# Side-chain replacements in a minibinder against a Rhizobium DUF4242 protein

The target is a DUF4242 domain-containing protein from Rhizobium, modelled with this sequence: MPQYMVERHLPGITPEQLSAAASRAKNVTAEMTSQGKPVRYLRSTFVPSEERSFCLFDASSEQDVKEANERAEIPLLRITEVKHISADDVV

The starting design is a minibinder of 65 residues: QIMIDSKAQQELYKKAEEDPEGFLEALVEEGLITREKVEKFKRSMPDDETAAIMLAMVVADKMSQ

Here is the predicted structure of the unmutated complex.
């Protein structure tokens, strides 16, 4: 399944809001998967000094990633299709 | 999961975003990944920033293990 990186600008977001947003993304993607639209929330990062996040998803299409983010009510700056990088590629 | 990155992990992402080519070169110089593999990932990504951010995530994961 293709992998997508979602970049976000999250000005002013608090740790509580960030945790809540991650929970919404996890719940929305699980619900979409149960409804026959496979989308998996893999992980996310947050760079406080830049107020940016980078999140990874598996999905059948970019459109499903967009839908997941809209339903989770999380800002989306950019979606990029990426290749998986194995932990074995890094020492 | 829902992860809270350490200060060191957050610095990795900042460096990858600000100077993607320098970040990738530093990973090779530190022996964390081979130059051959870095060049492979650069060719498979839309730009160097994407390659650097993806590699930073993998490095950050290994730091947390």

The site combines a largely nonpolar strand surface, including target M5, T45, V47, F54 and L56, with a C-terminal stretch bearing V82, I85 and V90. The target also presents charged side chains, among them R43, R52, R78 and D89. Nothing here rests on binding measurements: structures and outcomes are all predictions. Each round modifies the best design so far, called the template, and is judged against it.

## Round 1: Y13F

Y13F, in the binder's first helix, is predicted to be strongly beneficial. Tyrosine lies against target T45 and V47; phenylalanine keeps both and adds target F54, suggesting that this patch prefers a ring without a polar hydroxyl. Binder I2 also leaves target A22 and forms backbone hydrogen bonds with target S44 and F46. F13 enters the template.

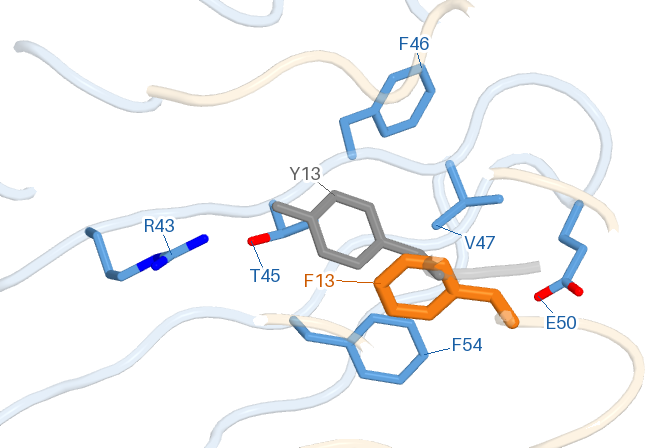
Y13F near target T45, V47 and F54, with the old side chain gray, the new one orange and target residues blue. Dashes in these pictures mark polar contacts in a single prediction; a bond that most other predictions lack is treated as absent in the text.

## Round 2: I2E

I2E, in the N-terminal loop, gives a poorer predicted binder. The backbone hydrogen bonds to target S44 and F46 persist, and glutamate adds a salt bridge to target R43. The ion pair may not repay the cost of partly dehydrating a charge, although the contacts alone do not explain the decline. I2 stays.

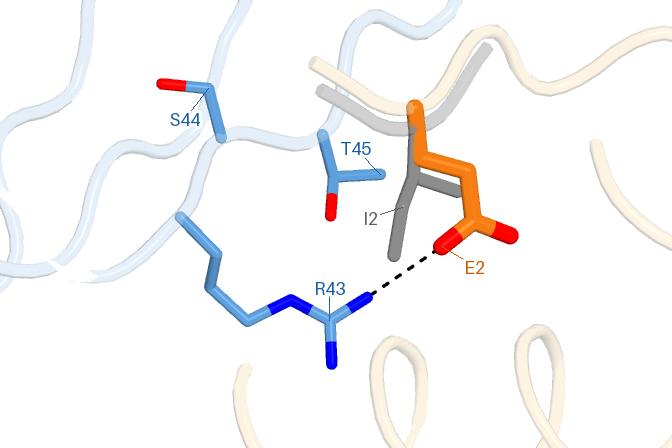
I2E beside target R43, S44 and T45.

## Round 3: F41Y

With F41Y, in the third helix, the modelled interaction gets stronger. The ring still rests on target I85 and D89, and now makes hydrogen bonds to D89 and the backbone of target S86. A hydroxyl seems to pay here, unlike at binder position 13, because it finds polar partners. The replacement is carried forward.

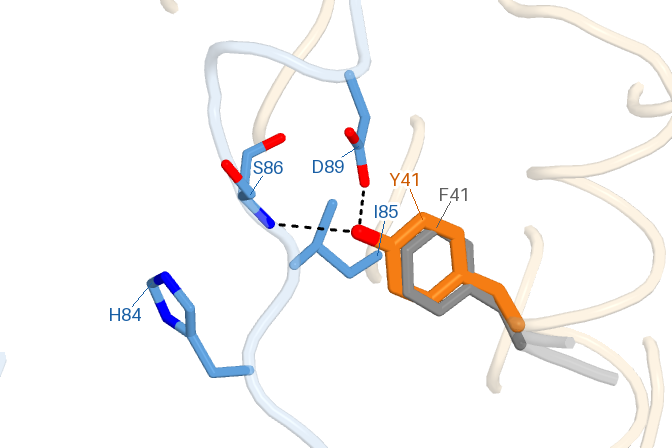
F41Y with target H84, I85, S86 and D89.

## Round 4: L55F

L55F, in the fourth helix, is predicted to be neutral. Leucine contacts target I85, while the larger phenylalanine also reaches target V90. Binder V58 already covers both residues in the starting design, so further nonpolar contact may add little. The template keeps L55.

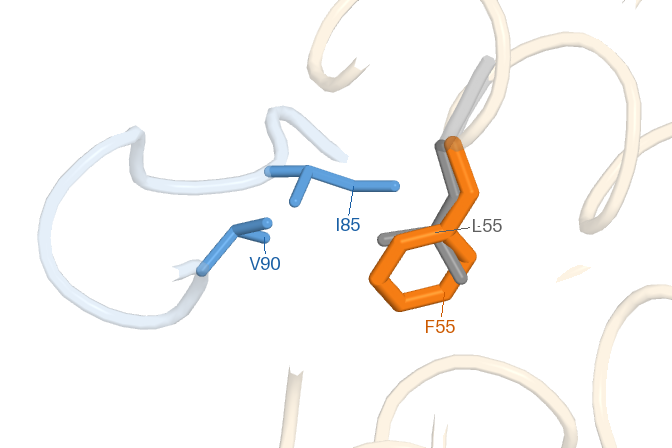
L55F next to target I85 and V90.

## Round 5: M54Y and K62R

M54Y and K62R, both in the fourth helix, are together predicted to impair binding severely. In the template, M54 nestles among target M5, L56, V82 and I85, while K62 donates hydrogen bonds to the backbone of target A87 and V90. The variant cannot be placed reliably and is dropped. A rigid, polar-tipped ring may fit poorly where flexible methionine sits, but neither replacement is tested alone.

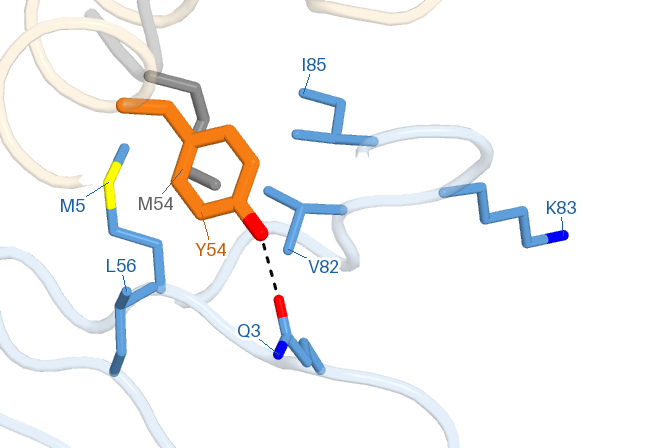
M54Y among target M5, L56, V82 and I85.

## Round 6: I33M

The loop replacement I33M leaves predicted binding about the same. Isoleucine only grazes target D89 and V90, whereas the longer methionine settles against them. Meanwhile binder Q10 loses contact with target P48, which may offset any gain. I33 is retained.

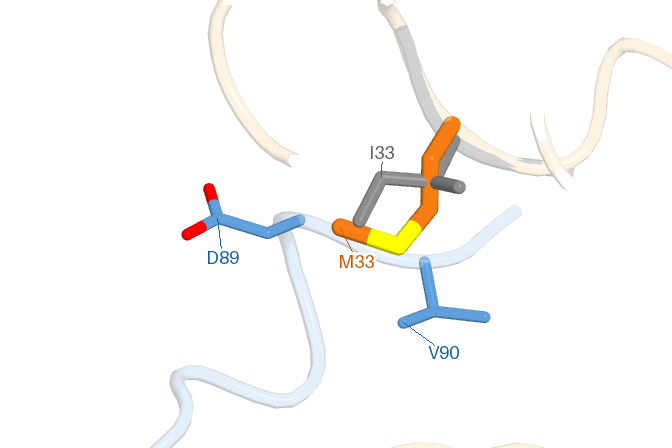
I33M beside target D89 and V90.

## Round 7: S44A and D47L

The variant carrying S44A and D47L is far inferior by the score. Binder S44, in the third helix, originally lies against target K83, and D47 in the following loop brushes target R78. No dependable bound arrangement emerges afterwards, and such modest contacts do not explain why. Losing polar side chains might disturb the end of the helix, but their separate effects are unknown. Neither replacement is kept.

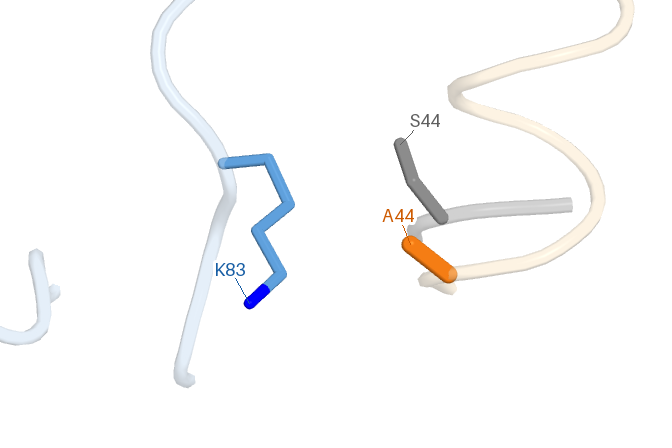
S44A near target K83, with the variant laid onto the template's pose.

## Round 8: S44D

S44D is predicted to be neutral. Aspartate touches target K83 as serine does, but forms no salt bridge with it. Bringing opposite charges close apparently offers no automatic benefit, and the template is unchanged.

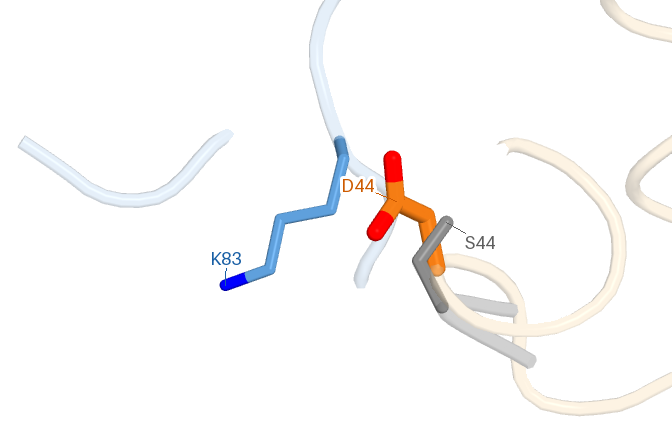
S44D alongside target K83.

## Round 9: F13N

F13N yields a much poorer predicted binder. The ring that spans target T45, V47 and F54 gives way to a small polar amide, and the binder's placement becomes uncertain. Together with round 1, this suggests that the patch needs a broad, nonpolar partner. F13 remains.

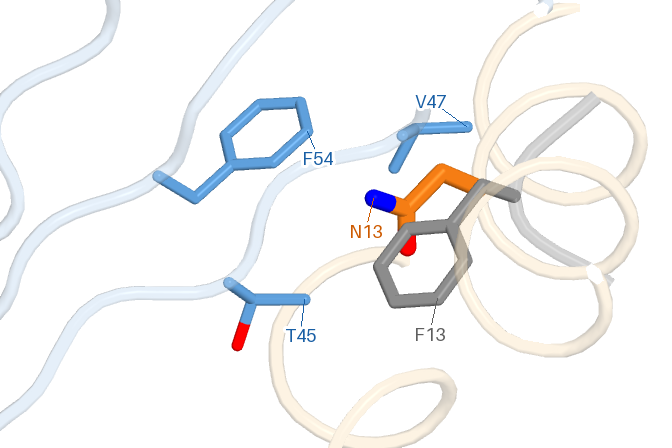
F13N with target T45, V47 and F54, the variant superimposed on the template's pose.

## Round 10: M3E and I53L

Combining M3E in the N-terminal loop with I53L in the fourth helix is predicted to be deleterious. Binder position 3 trades packing against target F46 for a backbone hydrogen bond to it and a salt bridge to target R43. Binder I4 also loses its packing against target F46 and V47. L53 contacts target M5 and F54 just as isoleucine does. Lost loop packing is a plausible cause, though I53L cannot be excluded. Both are set aside.

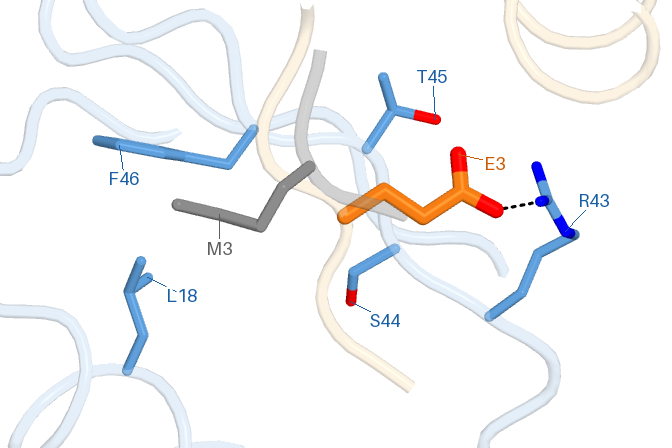
M3E near target R43, T45 and F46.

## Round 11: Y41N

With Y41N, the modelled interaction gets much weaker. The binder's tyrosine supplies packing against target I85 and D89 as well as hydrogen bonds to target S86 and D89, and without it no trustworthy complex is obtained. Asparagine can form hydrogen bonds too, but probably lacks the necessary reach and surface. Tyrosine stays.

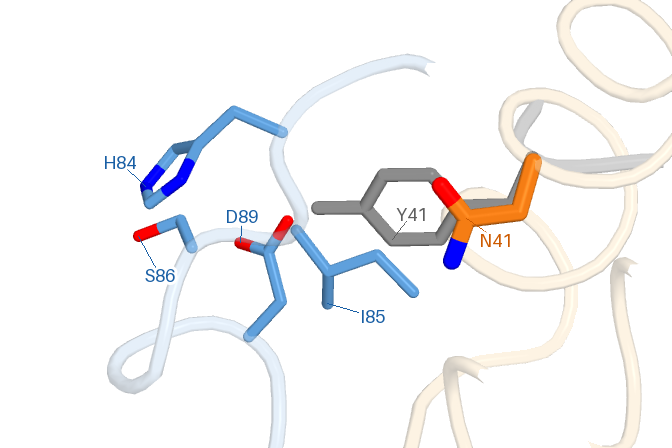
Y41N with target I85, S86 and D89, the variant overlaid on the template's pose.

## Round 12: I4Q

I4Q, in the N-terminal loop, is predicted to impair binding. Isoleucine lies across target T45, F46 and V47 and pairs its backbone with F46, whereas glutamine makes no lasting contact. Binder I2 also loses its backbone hydrogen bonds, and binder M3 its packing against target F46. I4 thus appears to anchor the segment, and it is retained.

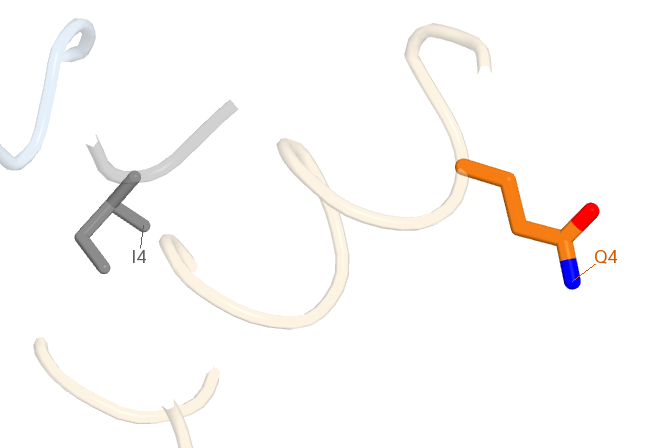
I4Q, with the old binder laid onto the new pose and no target residue close enough to draw.

## Round 13: D5P and S44E

D5P and S44E together give a better predicted binder. In the N-terminal loop, D5 has no persistent partner, but proline rests on target T45 and V47. The loop rearranges: binder I2 exchanges its backbone hydrogen bonds for packing against target L18, A22 and S44. Binder E44 simply maintains the contact with target K83. Proline's rigidity and nonpolar ring offer a possible explanation, but the two effects are not separated. Both replacements join the template.

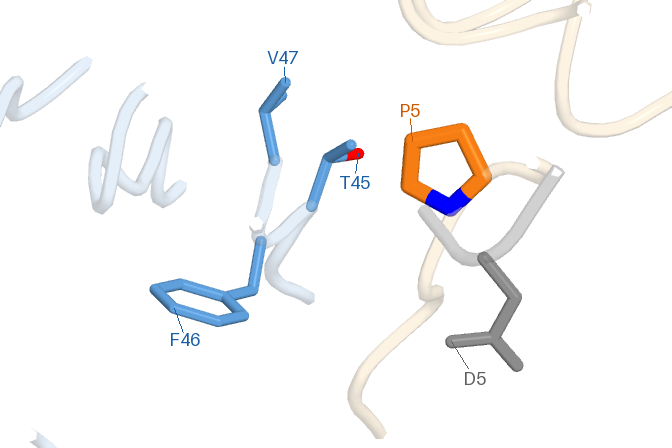
D5P beside target T45, F46 and V47, with the old binder laid onto the new pose.

## Round 14: I2R and I53L

I2R with I53L is predicted to be strongly deleterious. Arginine abandons isoleucine's contacts with target L18 and A22 and only skims target S44. Binder M3 takes over that surface, and both Q1 and M3 of the binder lose backbone hydrogen bonds to target S44, suggesting a slip in register. L53 again meets target M5 and F54, but it occurs in two poorer variants and may share responsibility. The template stands.

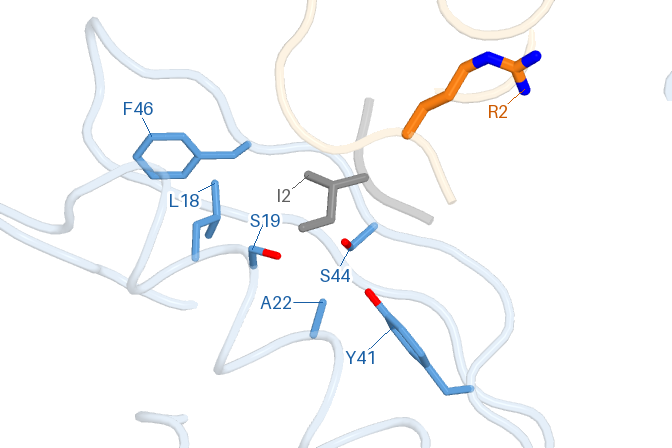
I2R near target L18, A22 and S44.

## Round 15: L32K

The loop replacement L32K is neither superior nor inferior by the score. Both residues form a hydrogen bond with target V91 from backbone to backbone, which probably makes the side chain less important. Elsewhere, binder D61 gains a salt bridge to target R43, while binder M3 and M57 lose contact with target T45. L32 is kept.

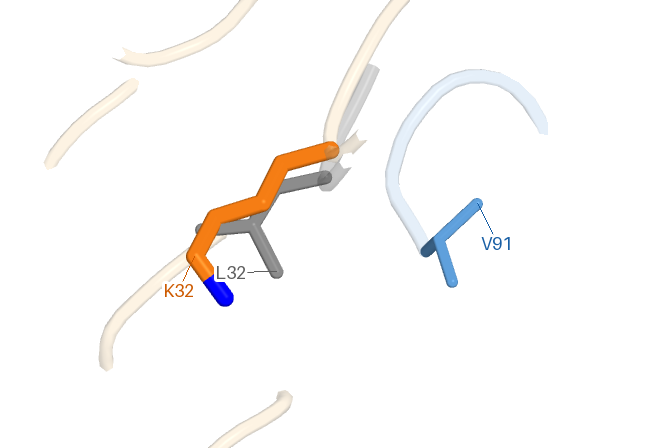
L32K next to target V91.

## Round 16: K14R

K14R, in the first helix, is predicted to be neutral. Lysine and arginine both make only glancing contact with target E50, so exchanging one cation for the other seems to matter little. The salt bridge from binder D61 to target R43 appears again without evident benefit. K14 stays.

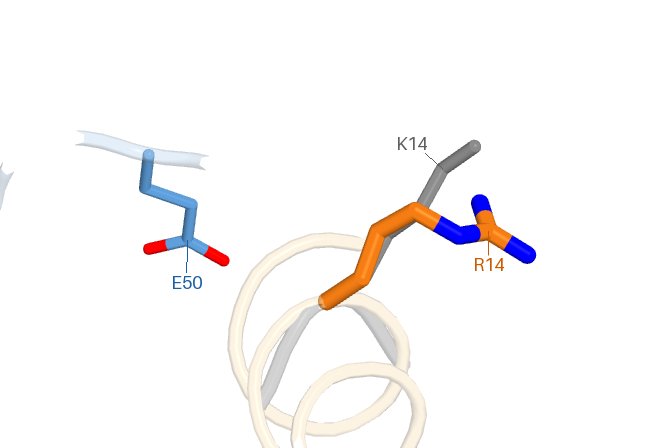
K14R near target E50.

## Round 17: Q1M

With Q1M, at the binder's N-terminus, the modelled interaction is essentially unchanged. The backbone pairing with target S44 survives, although a hydrogen bond to target Y41 disappears. As at binder position 32, a contact made through the backbone appears tolerant of a different side chain. The replacement is not adopted.

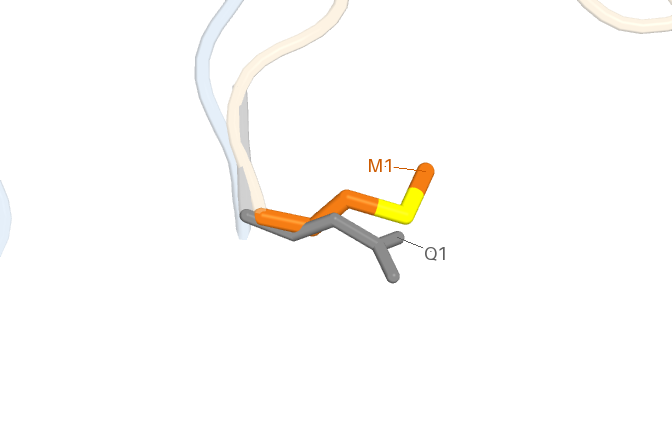
Q1M, with no target residue near enough to be shown.

## The resulting design and the target's preferences

The best design is the template from round 13, carrying D5P, Y13F, F41Y and S44E. It is a far better predicted binder than the start, with a confidently modelled interface.

Its sequence is: QIMIPSKAQQELFKKAEEDPEGFLEALVEEGLITREKVEKYKREMPDDETAAIMLAMVVADKMSQ

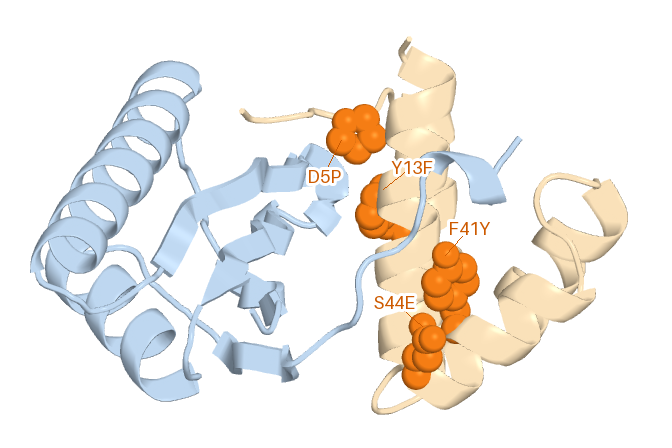
The whole final complex, with the target pale blue, the binder pale orange and side chains that differ from the start as orange spheres.

The predictions favor two distinct aromatic residues on the binder: phenylalanine at 13 for the patch of target T45, V47 and F54, and tyrosine at 41, where target I85 offers packing and S86 and D89 offer hydrogen bonds. They also favor a nonpolar N-terminal segment, I2 through P5, whose side chains lie on the target while the backbone of M3 pairs with target S44 and F46.

In the best model, binder I53, M54, M57 and V58 cover the hydrophobic surface formed by target M5, F54, L56, V82, I85 and V90. Binder E17, K37 and E49 form salt bridges with target R52, D89 and R78, respectively, and binder K62 engages the target's C-terminal backbone. None of these residues is tested individually.

The predictions argue against small polar residues at binder positions 13 and 41, and against polar or charged side chains at 2 through 4, even where a salt bridge results. M3E, I2R, I53L, M54Y, K62R, S44A and D47L warrant caution, though the evidence against them comes only from paired replacements. The single replacements at binder positions 1, 14, 32, 33, 44 and 55 are tolerated but bring no predicted gain.